The target is a CzcE family metal-binding protein from Pseudomonadota, and the binder is a 65-residue minibinder.

Target sequence: MTPTQRAALFGSPAPVPTATRTITLASGMKYVNVNSGETVAFKAEAQTVAWTFLESIQGTSVRMSTILPDIPESQGIWVHVSRSKLLTP

Starting binder sequence: PSYENVEKYLPPDEPPMPAIRRLARMLLREGYSIDEVARILYKNIFGNMYQSEEELKEEIERLLQ

Computed backbone of the complex, before any changes:
């Protein structure tokens, strides 16, 4: 599976202004949480990149570097995508 | 005893839900209450994932069912 195909399992790139919140990436950060279906901006020193996460029925975890491979600050961070409230009320 | 250095029990690349479950079980075995477990894990490792200690406590309870 190519890097682009792997990232697509978790969502798609989004325009930064469509993000409803921003997570600033910091040294020593290990874990962050996002909601299913959420568009989140990830702010690094050189750039800000937004991602729209797919709905996950059970919830899932992915390395941030899988989604944002061009962001050096993404290394070593896990993203947990919380289970969908829309699909599993 | 205080487990303010609880990070030392976290391997370098463990996914978050297994890590929460394993560390919570470890702390419960040491005699900490669920509230103390949530506080320790929130303040030292998982504070960027949750809005509050109570939110993490709810996740811990779900993971331990």
């Amino acid at each position: 599976m190519t890097p682009t195909q792997r990232a697509a399992l978790f969502g798609s790139p989004a325009p930064v202004p469509t993000a409803t919140r921003t997570i600033t990436l910091a040294s020593g950060m290990k874990y962050v949480n996002v909601n299913s279906g959420e568009t989140v901006a990830f702010k690094a020193e050189a750039q800000t990149v937004a991602w729209t996460f797919l709905e996950s029925i059970q919830g899932t975890s992915v390395r941030m570097s899988t989604i944002l491979p061009d962001i050096p600050e993404s290394q070593g961070i896990w993203v947990h995508v919380s289970r969908s409230k829309l699909l599993t009320p | 005893p205080s487990y303010e250095n609880v990070e030392k029990y976290l391997p370098p690349d463990e996914p978050p839900m297994p890590a929460i479950r394993r560390l919570a079980r470890m702390l419960l075995r040491e005699g900490y209450s669920i509230d103390e477990v949530a506080r320790i894990l929130y303040k030292n490792i998982f504070g960027n994932m949750y809005q509050s200690e109570e939110e993490l406590k709810e996740e811990i309870e779900r993971l331990l069912q």

Structures and outcomes alike are computed here: "stronger" and "weaker" reflect modelled interfaces, not measured affinities.

The first variant carries a single change to the starting design, which serves as the first running best: proline 16 to phenylalanine. Pro16 sits at the start of the binder's first helix and packs against the target's Tyr31, Ser61 and Trp78, all on strands. In our computational screen, proline 16 to phenylalanine is predicted to weaken binding, and the starting design is kept. The model does not place the variant reliably, so no new contacts can be read. A likely reason is that phenylalanine is bulkier than proline and lacks its rigid, compact ring.

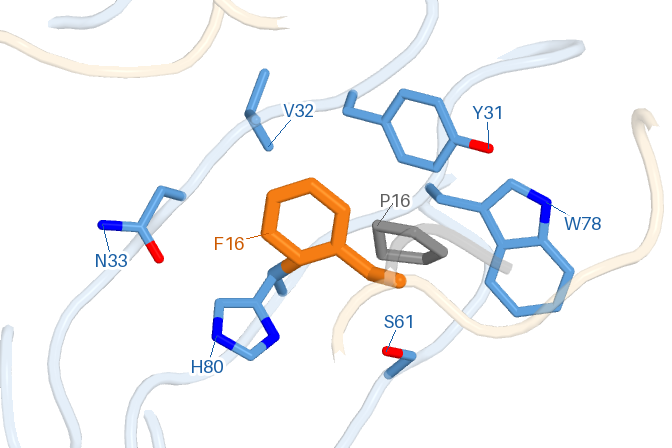
Proline 16 to phenylalanine, with the old side chain in gray, the new one in orange and the target's Tyr31, Val32, Asn33, Ser61, Trp78 and His80 in blue. These views use one predicted model apiece and draw its polar contacts as dashes; only those that persist from model to model count as bonds in the text.

The next variant makes four changes to the starting design: leucine 10 to tyrosine, proline 15 to aspartate, methionine 17 to glycine and phenylalanine 46 to leucine. In the running best, Leu10 and Phe46 both pack on the target's Tyr31, Pro15 on Trp78 and Met17 on His80. With these four changes, the predicted affinity of the binder for the target falls, and the starting design stays. No dependable placement emerges for the variant. The set trims nonpolar surface, since glycine has no side chain and aspartate brings a charge to Trp78, but the share of each change cannot be separated.

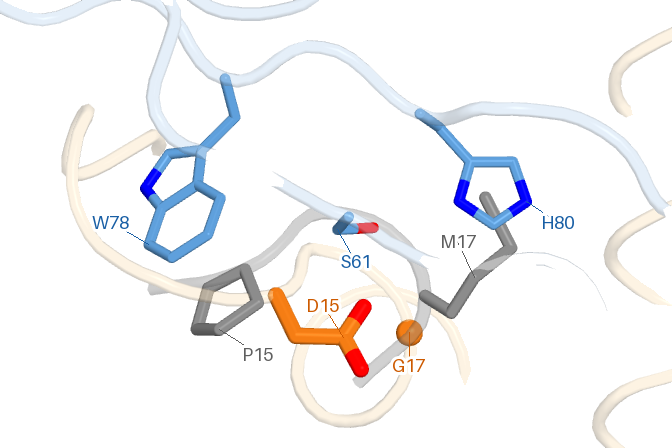
Proline 15 to aspartate and methionine 17 to glycine, laid onto the earlier design's pose, near the target's Ser61, Trp78 and His80.

Three neighbouring positions change together in the next variant: aspartate 13 to glutamate, glutamate 14 to glutamine and methionine 17 to phenylalanine. Asp13 forms a salt bridge with the target's Arg63, hydrogen-bonds to Trp78 and packs on both. Glu14 hydrogen-bonds to Tyr31 through its own backbone, and Met17 packs on His80. The trio is expected to weaken binding, so the starting design is retained. The variant's interface is not modelled with confidence. Glutamate keeps the negative charge that suits Arg63 but is longer than aspartate, which may disturb a close fit; the other two changes could matter as much.

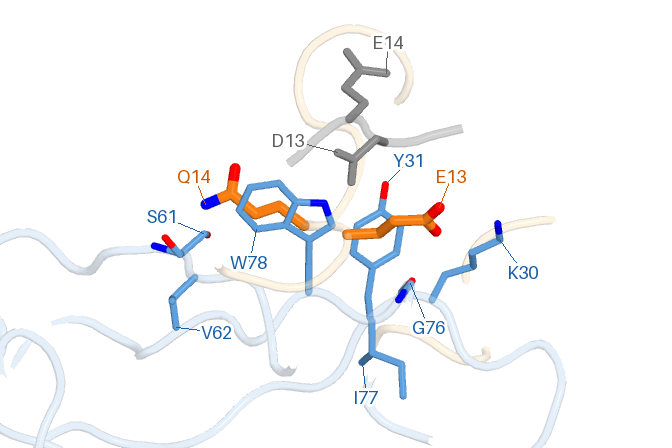
Aspartate 13 to glutamate and glutamate 14 to glutamine, laid onto the earlier design's pose, with target residues including Tyr31, Ser61 and Trp78.

Another four-change variant follows: aspartate 13 to isoleucine, proline 16 to isoleucine, methionine 17 to glutamine and methionine 49 to isoleucine. Beyond the contacts already described for Asp13, Pro16 and Met17, Met49 lies in a binder loop and packs on the target's Tyr31, Val32, Asn33 and His80. Computed for this set: weaker binding to the target. The starting design remains the running best. The model offers no trustworthy pose for the variant. Isoleucine 13 has no charge with which to pair with Arg63, a plausible part of the loss, though four changes are mixed here.

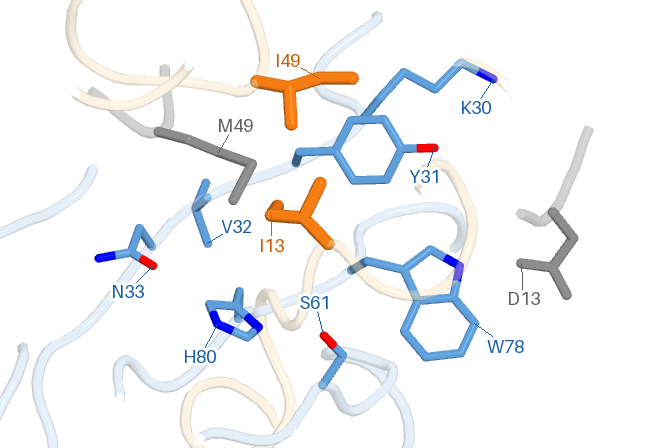
Aspartate 13 to isoleucine and methionine 49 to isoleucine, laid onto the earlier design's pose, with the target's Tyr31, Asn33, Trp78 and His80 among the residues drawn.

The next variant returns to position 14 alone, changing glutamate 14 to glutamine. In the running best, Glu14 reaches the target's Tyr31 by a hydrogen bond from its backbone. In our computational screen, glutamate 14 to glutamine is predicted to strengthen binding, and it is carried forward. Gln14 keeps the same backbone hydrogen bond, so the contacts do not explain the gain. They do suggest that the side chain's negative charge is not needed, and that glutamine 14 by itself is not what weakened the earlier trio.

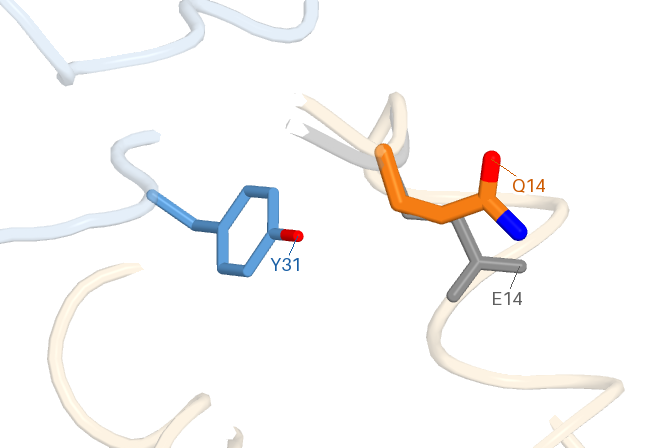
Glutamate 14 to glutamine beside the target's Tyr31.

Next comes phenylalanine 46 to glutamine, a single change in the loop where Phe46 packs on the target's Tyr31. With phenylalanine 46 to glutamine, the predicted affinity of the binder for the target falls sharply, and the design with Gln14 is kept. The new side chain has no reliably modelled position. Glutamine replaces an aromatic, nonpolar surface with a polar amide, which probably suits the ring of Tyr31 less well.

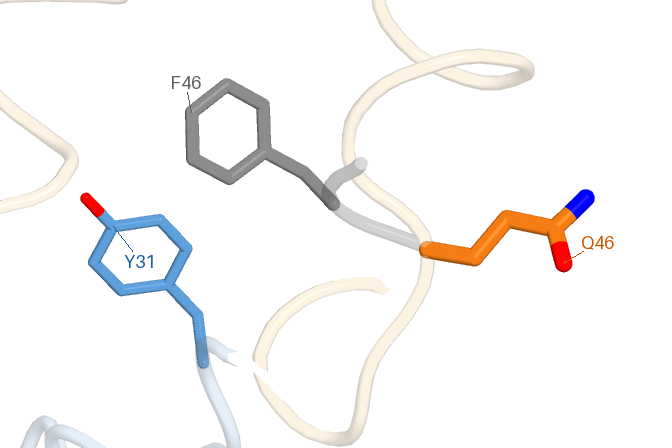
Phenylalanine 46 to glutamine, laid onto the earlier design's pose, at the target's Tyr31.

One residue earlier in the same loop, the next variant changes isoleucine 45 to methionine. Ile45 also packs on the target's Tyr31. Isoleucine 45 to methionine is expected to weaken binding, and isoleucine stays. Met45 still packs on Tyr31, so the loss does not come from a missing contact. Methionine is unbranched and more flexible, and may therefore pay more to be held in place.

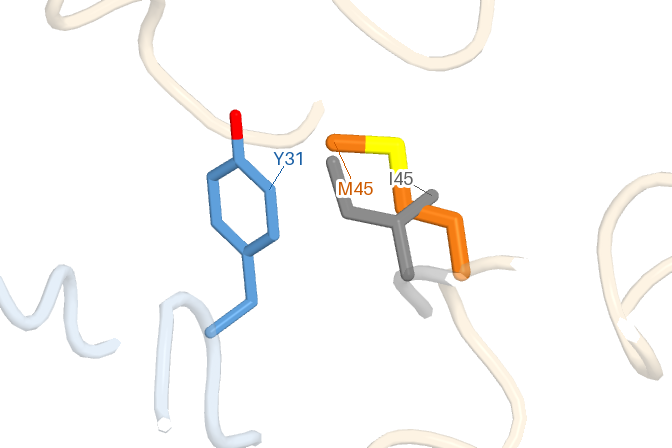
Isoleucine 45 to methionine against the target's Tyr31.

Three changes arrive together in the next variant: glutamine 14 to leucine, isoleucine 45 to leucine and glycine 47 to glutamate. Gln14 offers its backbone hydrogen bond to the target's Tyr31, Ile45 packs on Tyr31, and Gly47 has no steady contact with the target. Computed for the trio: tighter binding to the target. All three are carried forward. Leu14 keeps the backbone hydrogen bond, Leu45 packs on the target's Lys30 as well as Tyr31, and Glu47 still touches nothing steadily. The unchanged Asn48 gains a backbone-to-backbone hydrogen bond with the target's Asn33. The added contacts probably help, but the credit cannot be divided among the changes.

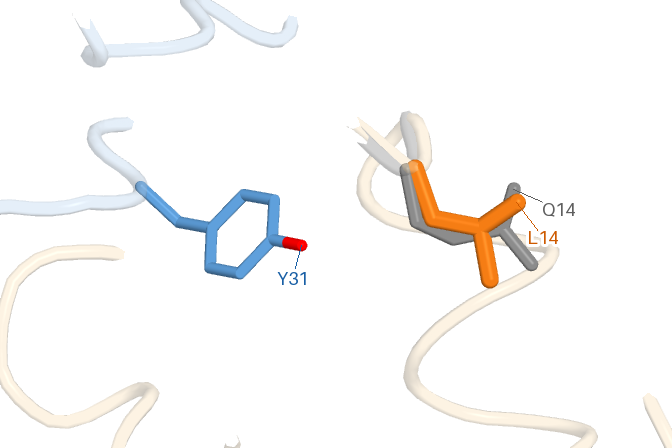
Glutamine 14 to leucine beside the target's Tyr31.

The next variant enlarges several side chains: proline 15 to leucine, leucine 45 to tryptophan, phenylalanine 46 to tryptophan and methionine 49 to tyrosine. In the running best, Pro15 packs on Trp78, Leu45 on Lys30 and Tyr31, Phe46 on Tyr31, and Met49 on Tyr31, Val32, Asn33 and His80. In our computational screen, this set is predicted to weaken binding by a wide margin, and the running best is unchanged. No contacts can be assigned with confidence. So much added bulk may not fit in the space around Tyr31, though no single change can be blamed.

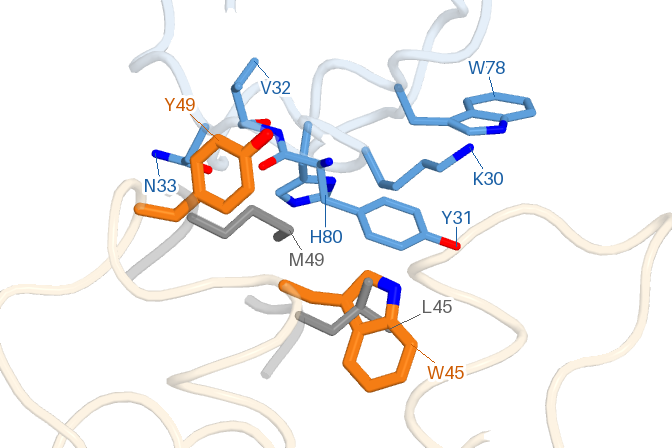
Leucine 45 to tryptophan and methionine 49 to tyrosine, laid onto the earlier design's pose, with the target's Lys30, Tyr31, Asn33 and His80 among the residues drawn.

Four scattered changes follow: leucine 10 to isoleucine, methionine 26 to phenylalanine, asparagine 48 to tyrosine and glutamate 61 to arginine. Leu10 has by now only a marginal contact with the target's Tyr31, Asn48 holds the backbone hydrogen bond with Asn33, and Met26 and Glu61, both on helices, have no steady target contact. With these four changes, the predicted affinity of the binder for the target rises, and all four are carried forward. Tyr48 now packs on the target's Met29, in a loop, while Ile10, Phe26 and Arg61 make no steady contact. Tyrosine's large aromatic surface suits a nonpolar partner such as methionine, but the gain belongs to the set.

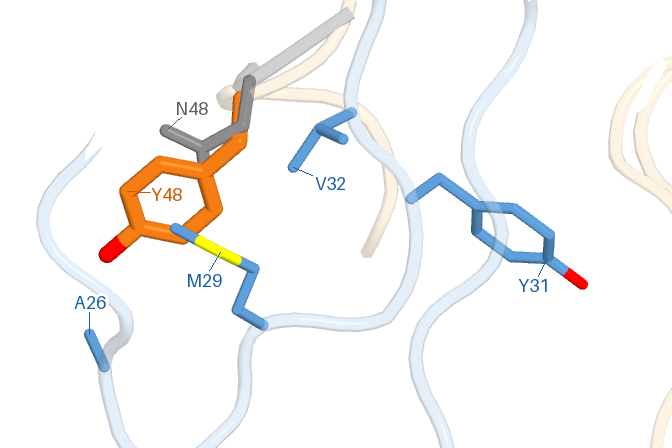
Asparagine 48 to tyrosine near the target's Ala26, Met29, Tyr31 and Val32.

The next variant changes three consecutive residues: leucine 14 to tyrosine, proline 15 to tyrosine and proline 16 to glutamine. In the running best, the backbone of Leu14 hydrogen-bonds to both Tyr31 and Trp78, Pro15 packs on Trp78, and Pro16 packs on Tyr31, Ser61, Trp78 and His80. The three changes are expected to weaken binding greatly, and they are dropped. The variant yields no firm binding pose. Both prolines are lost at once, and with them the stiffness they probably lend this stretch.

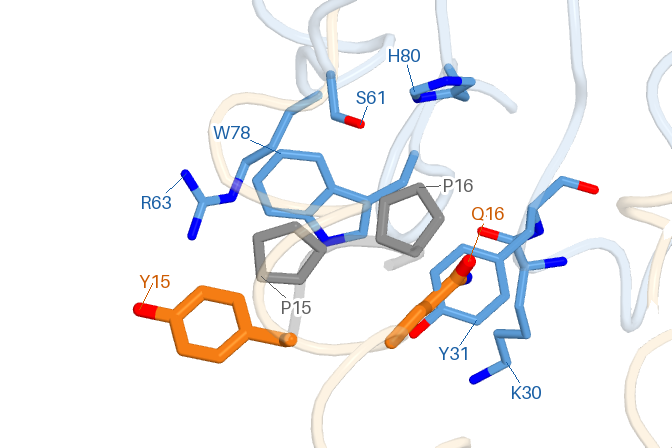
Proline 15 to tyrosine and proline 16 to glutamine, laid onto the earlier design's pose, with the target's Tyr31, Ser61, Trp78 and His80 among the residues drawn.

Proline 15 to isoleucine then tests that position alone, where Pro15 packs on the target's Trp78. Computed for proline 15 to isoleucine: much weaker binding to the target. Proline stays. The model is unsure where the variant sits. Isoleucine is also nonpolar, so greasiness alone does not seem to be enough; proline's rigid ring is the likelier asset.

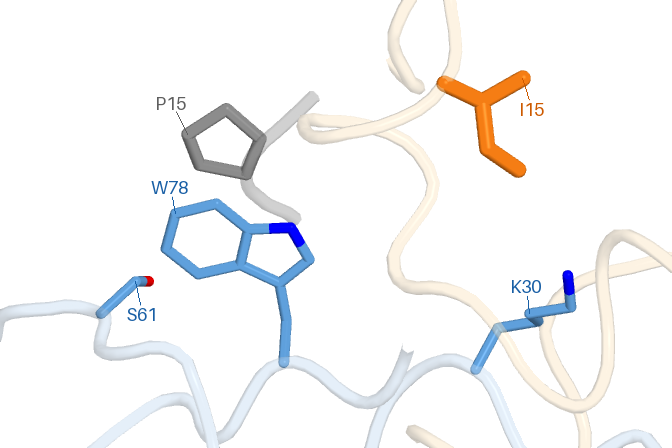
Proline 15 to isoleucine, laid onto the earlier design's pose, near the target's Lys30, Ser61 and Trp78.

The next variant combines aspartate 13 to glutamine, proline 16 to asparagine, leucine 45 to glutamine and phenylalanine 46 to tryptophan. Asp13 holds the salt bridge with Arg63 and a hydrogen bond to Trp78; Pro16 packs on Tyr31, Ser61, Trp78 and His80; Leu45 packs on Lys30 and Tyr31, and Phe46 on Tyr31. In our computational screen, the combination is predicted to weaken binding strongly, and the running best stands. Its contacts cannot be read reliably. Glutamine 13 cannot form a salt bridge, and two nonpolar contacts become polar, so several losses may add up.

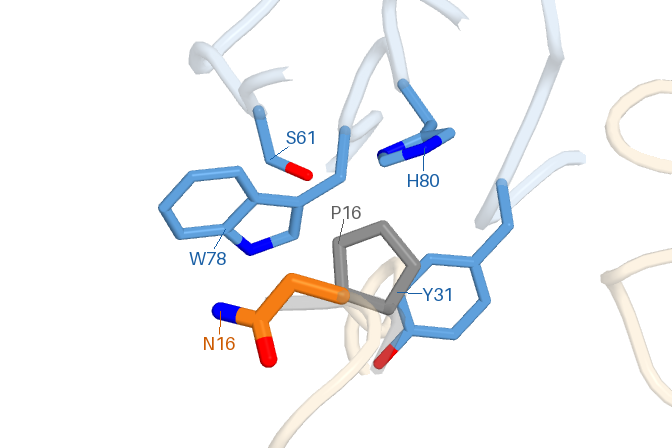
Proline 16 to asparagine, laid onto the earlier design's pose, near the target's Tyr31, Ser61, Trp78 and His80.

Position 48 changes alone in the next variant, tyrosine 48 to proline, where Tyr48 packs on the target's Met29. With tyrosine 48 to proline, the predicted affinity of the binder for the target drops steeply, and tyrosine is retained. Pro48 makes only faint contact with Tyr31, Val32 and Asn33, and the packing on Met29 is gone. Proline is smaller and has no aromatic ring, which probably leaves Met29 uncovered.

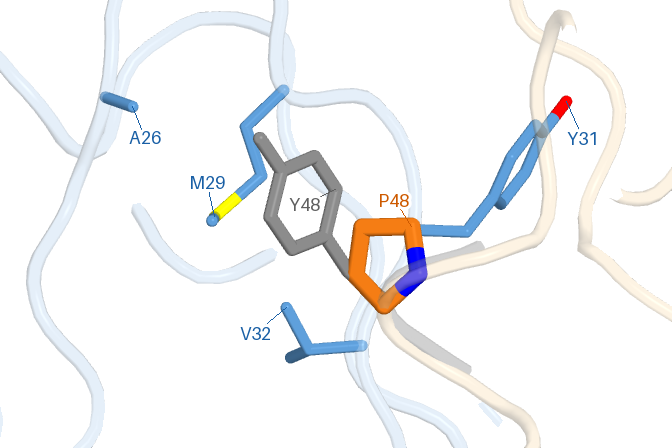
Tyrosine 48 to proline near the target's Ala26, Met29, Tyr31 and Val32.

Three loop changes come next: leucine 14 to alanine, tyrosine 48 to isoleucine and methionine 49 to threonine. Leu14 supplies backbone hydrogen bonds to Tyr31 and Trp78, Tyr48 packs on Met29, and Met49 spans Tyr31, Val32, Asn33 and His80. The set is expected to weaken binding severely and is not kept. The variant has no well-defined modelled interface. All three new side chains are smaller, so lost contact surface is a reasonable inference, not assignable to one position.

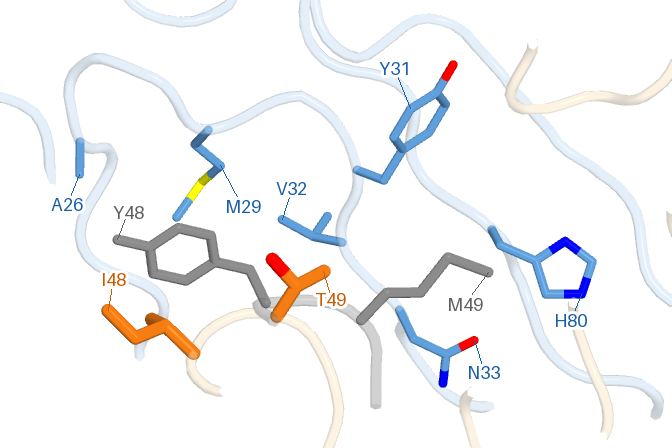
Tyrosine 48 to isoleucine and methionine 49 to threonine, laid onto the earlier design's pose, with the target's Met29, Tyr31, Asn33 and His80 among the residues drawn.

Leucine 45 to methionine is again a single change, at a residue that packs on the target's Lys30 and Tyr31. Computed for leucine 45 to methionine: far weaker binding to the target. Leucine remains. Met45 keeps Tyr31 but loses Lys30. As with the earlier isoleucine, a branched side chain gives way to a more flexible one, which may be part of the cost.

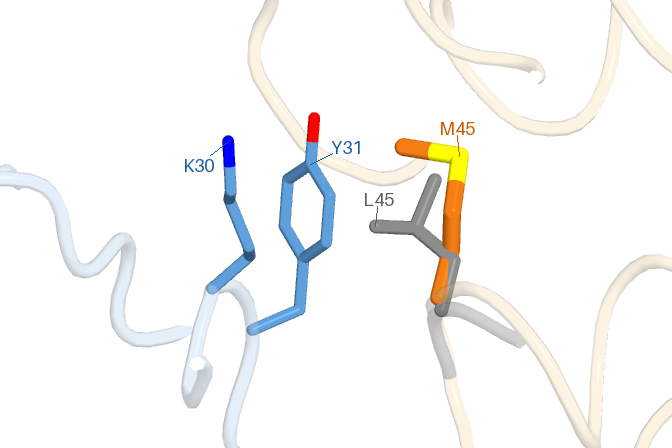
Leucine 45 to methionine near the target's Lys30 and Tyr31.

The last variant joins proline 15 to isoleucine, proline 16 to valine, methionine 17 to valine and leucine 45 to tyrosine. Pro15 packs on Trp78, Pro16 on Tyr31, Ser61, Trp78 and His80, Met17 on His80, and Leu45 on Lys30 and Tyr31. In our computational screen, the four changes are predicted to weaken binding by a large margin, and they are not carried forward. No confident contacts emerge. Isoleucine 15 is already predicted to be costly alone, so it probably contributes; the other three remain unresolved.

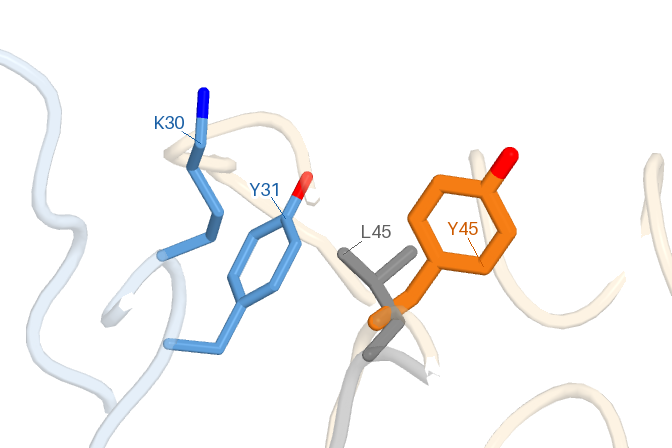
Leucine 45 to tyrosine, laid onto the earlier design's pose, near the target's Lys30 and Tyr31.

The overall best is therefore the design with isoleucine 10, leucine 14, phenylalanine 26, leucine 45, glutamate 47, tyrosine 48 and arginine 61, predicted to bind far better than the starting design.

Final binder sequence: PSYENVEKYIPPDLPPMPAIRRLARFLLREGYSIDEVARILYKNLFEYMYQSEEELKEEIRRLLQ

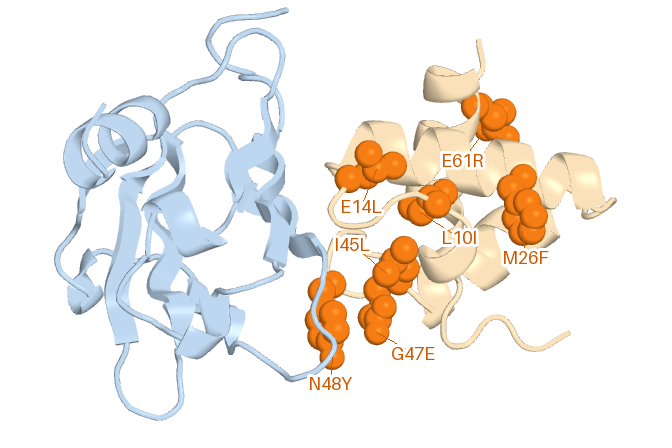
The whole final complex, with the target in pale blue, the binder in pale orange and the side chains that differ from the start as orange spheres.

Taken together, the predictions favor a binder that covers the target's Tyr31 and Trp78 with compact nonpolar and aromatic side chains. Proline at 15 is best supported, since isoleucine alone is costly there; proline at 16 also outranks phenylalanine alone, and no other replacement at either position helps in combination. Position 46 favors phenylalanine over polar glutamine, while leucine and tryptophan fare poorly only in mixed sets. Position 45 favors a branched nonpolar residue: methionine loses to both isoleucine and leucine, even though it still touches Tyr31.

Position 48 favors tyrosine over proline for covering Met29. Aspartate 13, which pairs with Arg63, and methionines 17 and 49, which reach His80, are worth keeping, but more tentatively, because their replacements appear only in combinations. Position 14 contacts the target through its backbone and tolerates glutamine or leucine; tyrosine and alanine there occur only in weaker sets. The changes at 10, 26, 47 and 61 make no steady contact, so their value is unresolved. What the predictions advise against is polar substitution at Phe46, loss of the proline pair, and the assumption that a larger side chain, or one retained contact, means a better fit.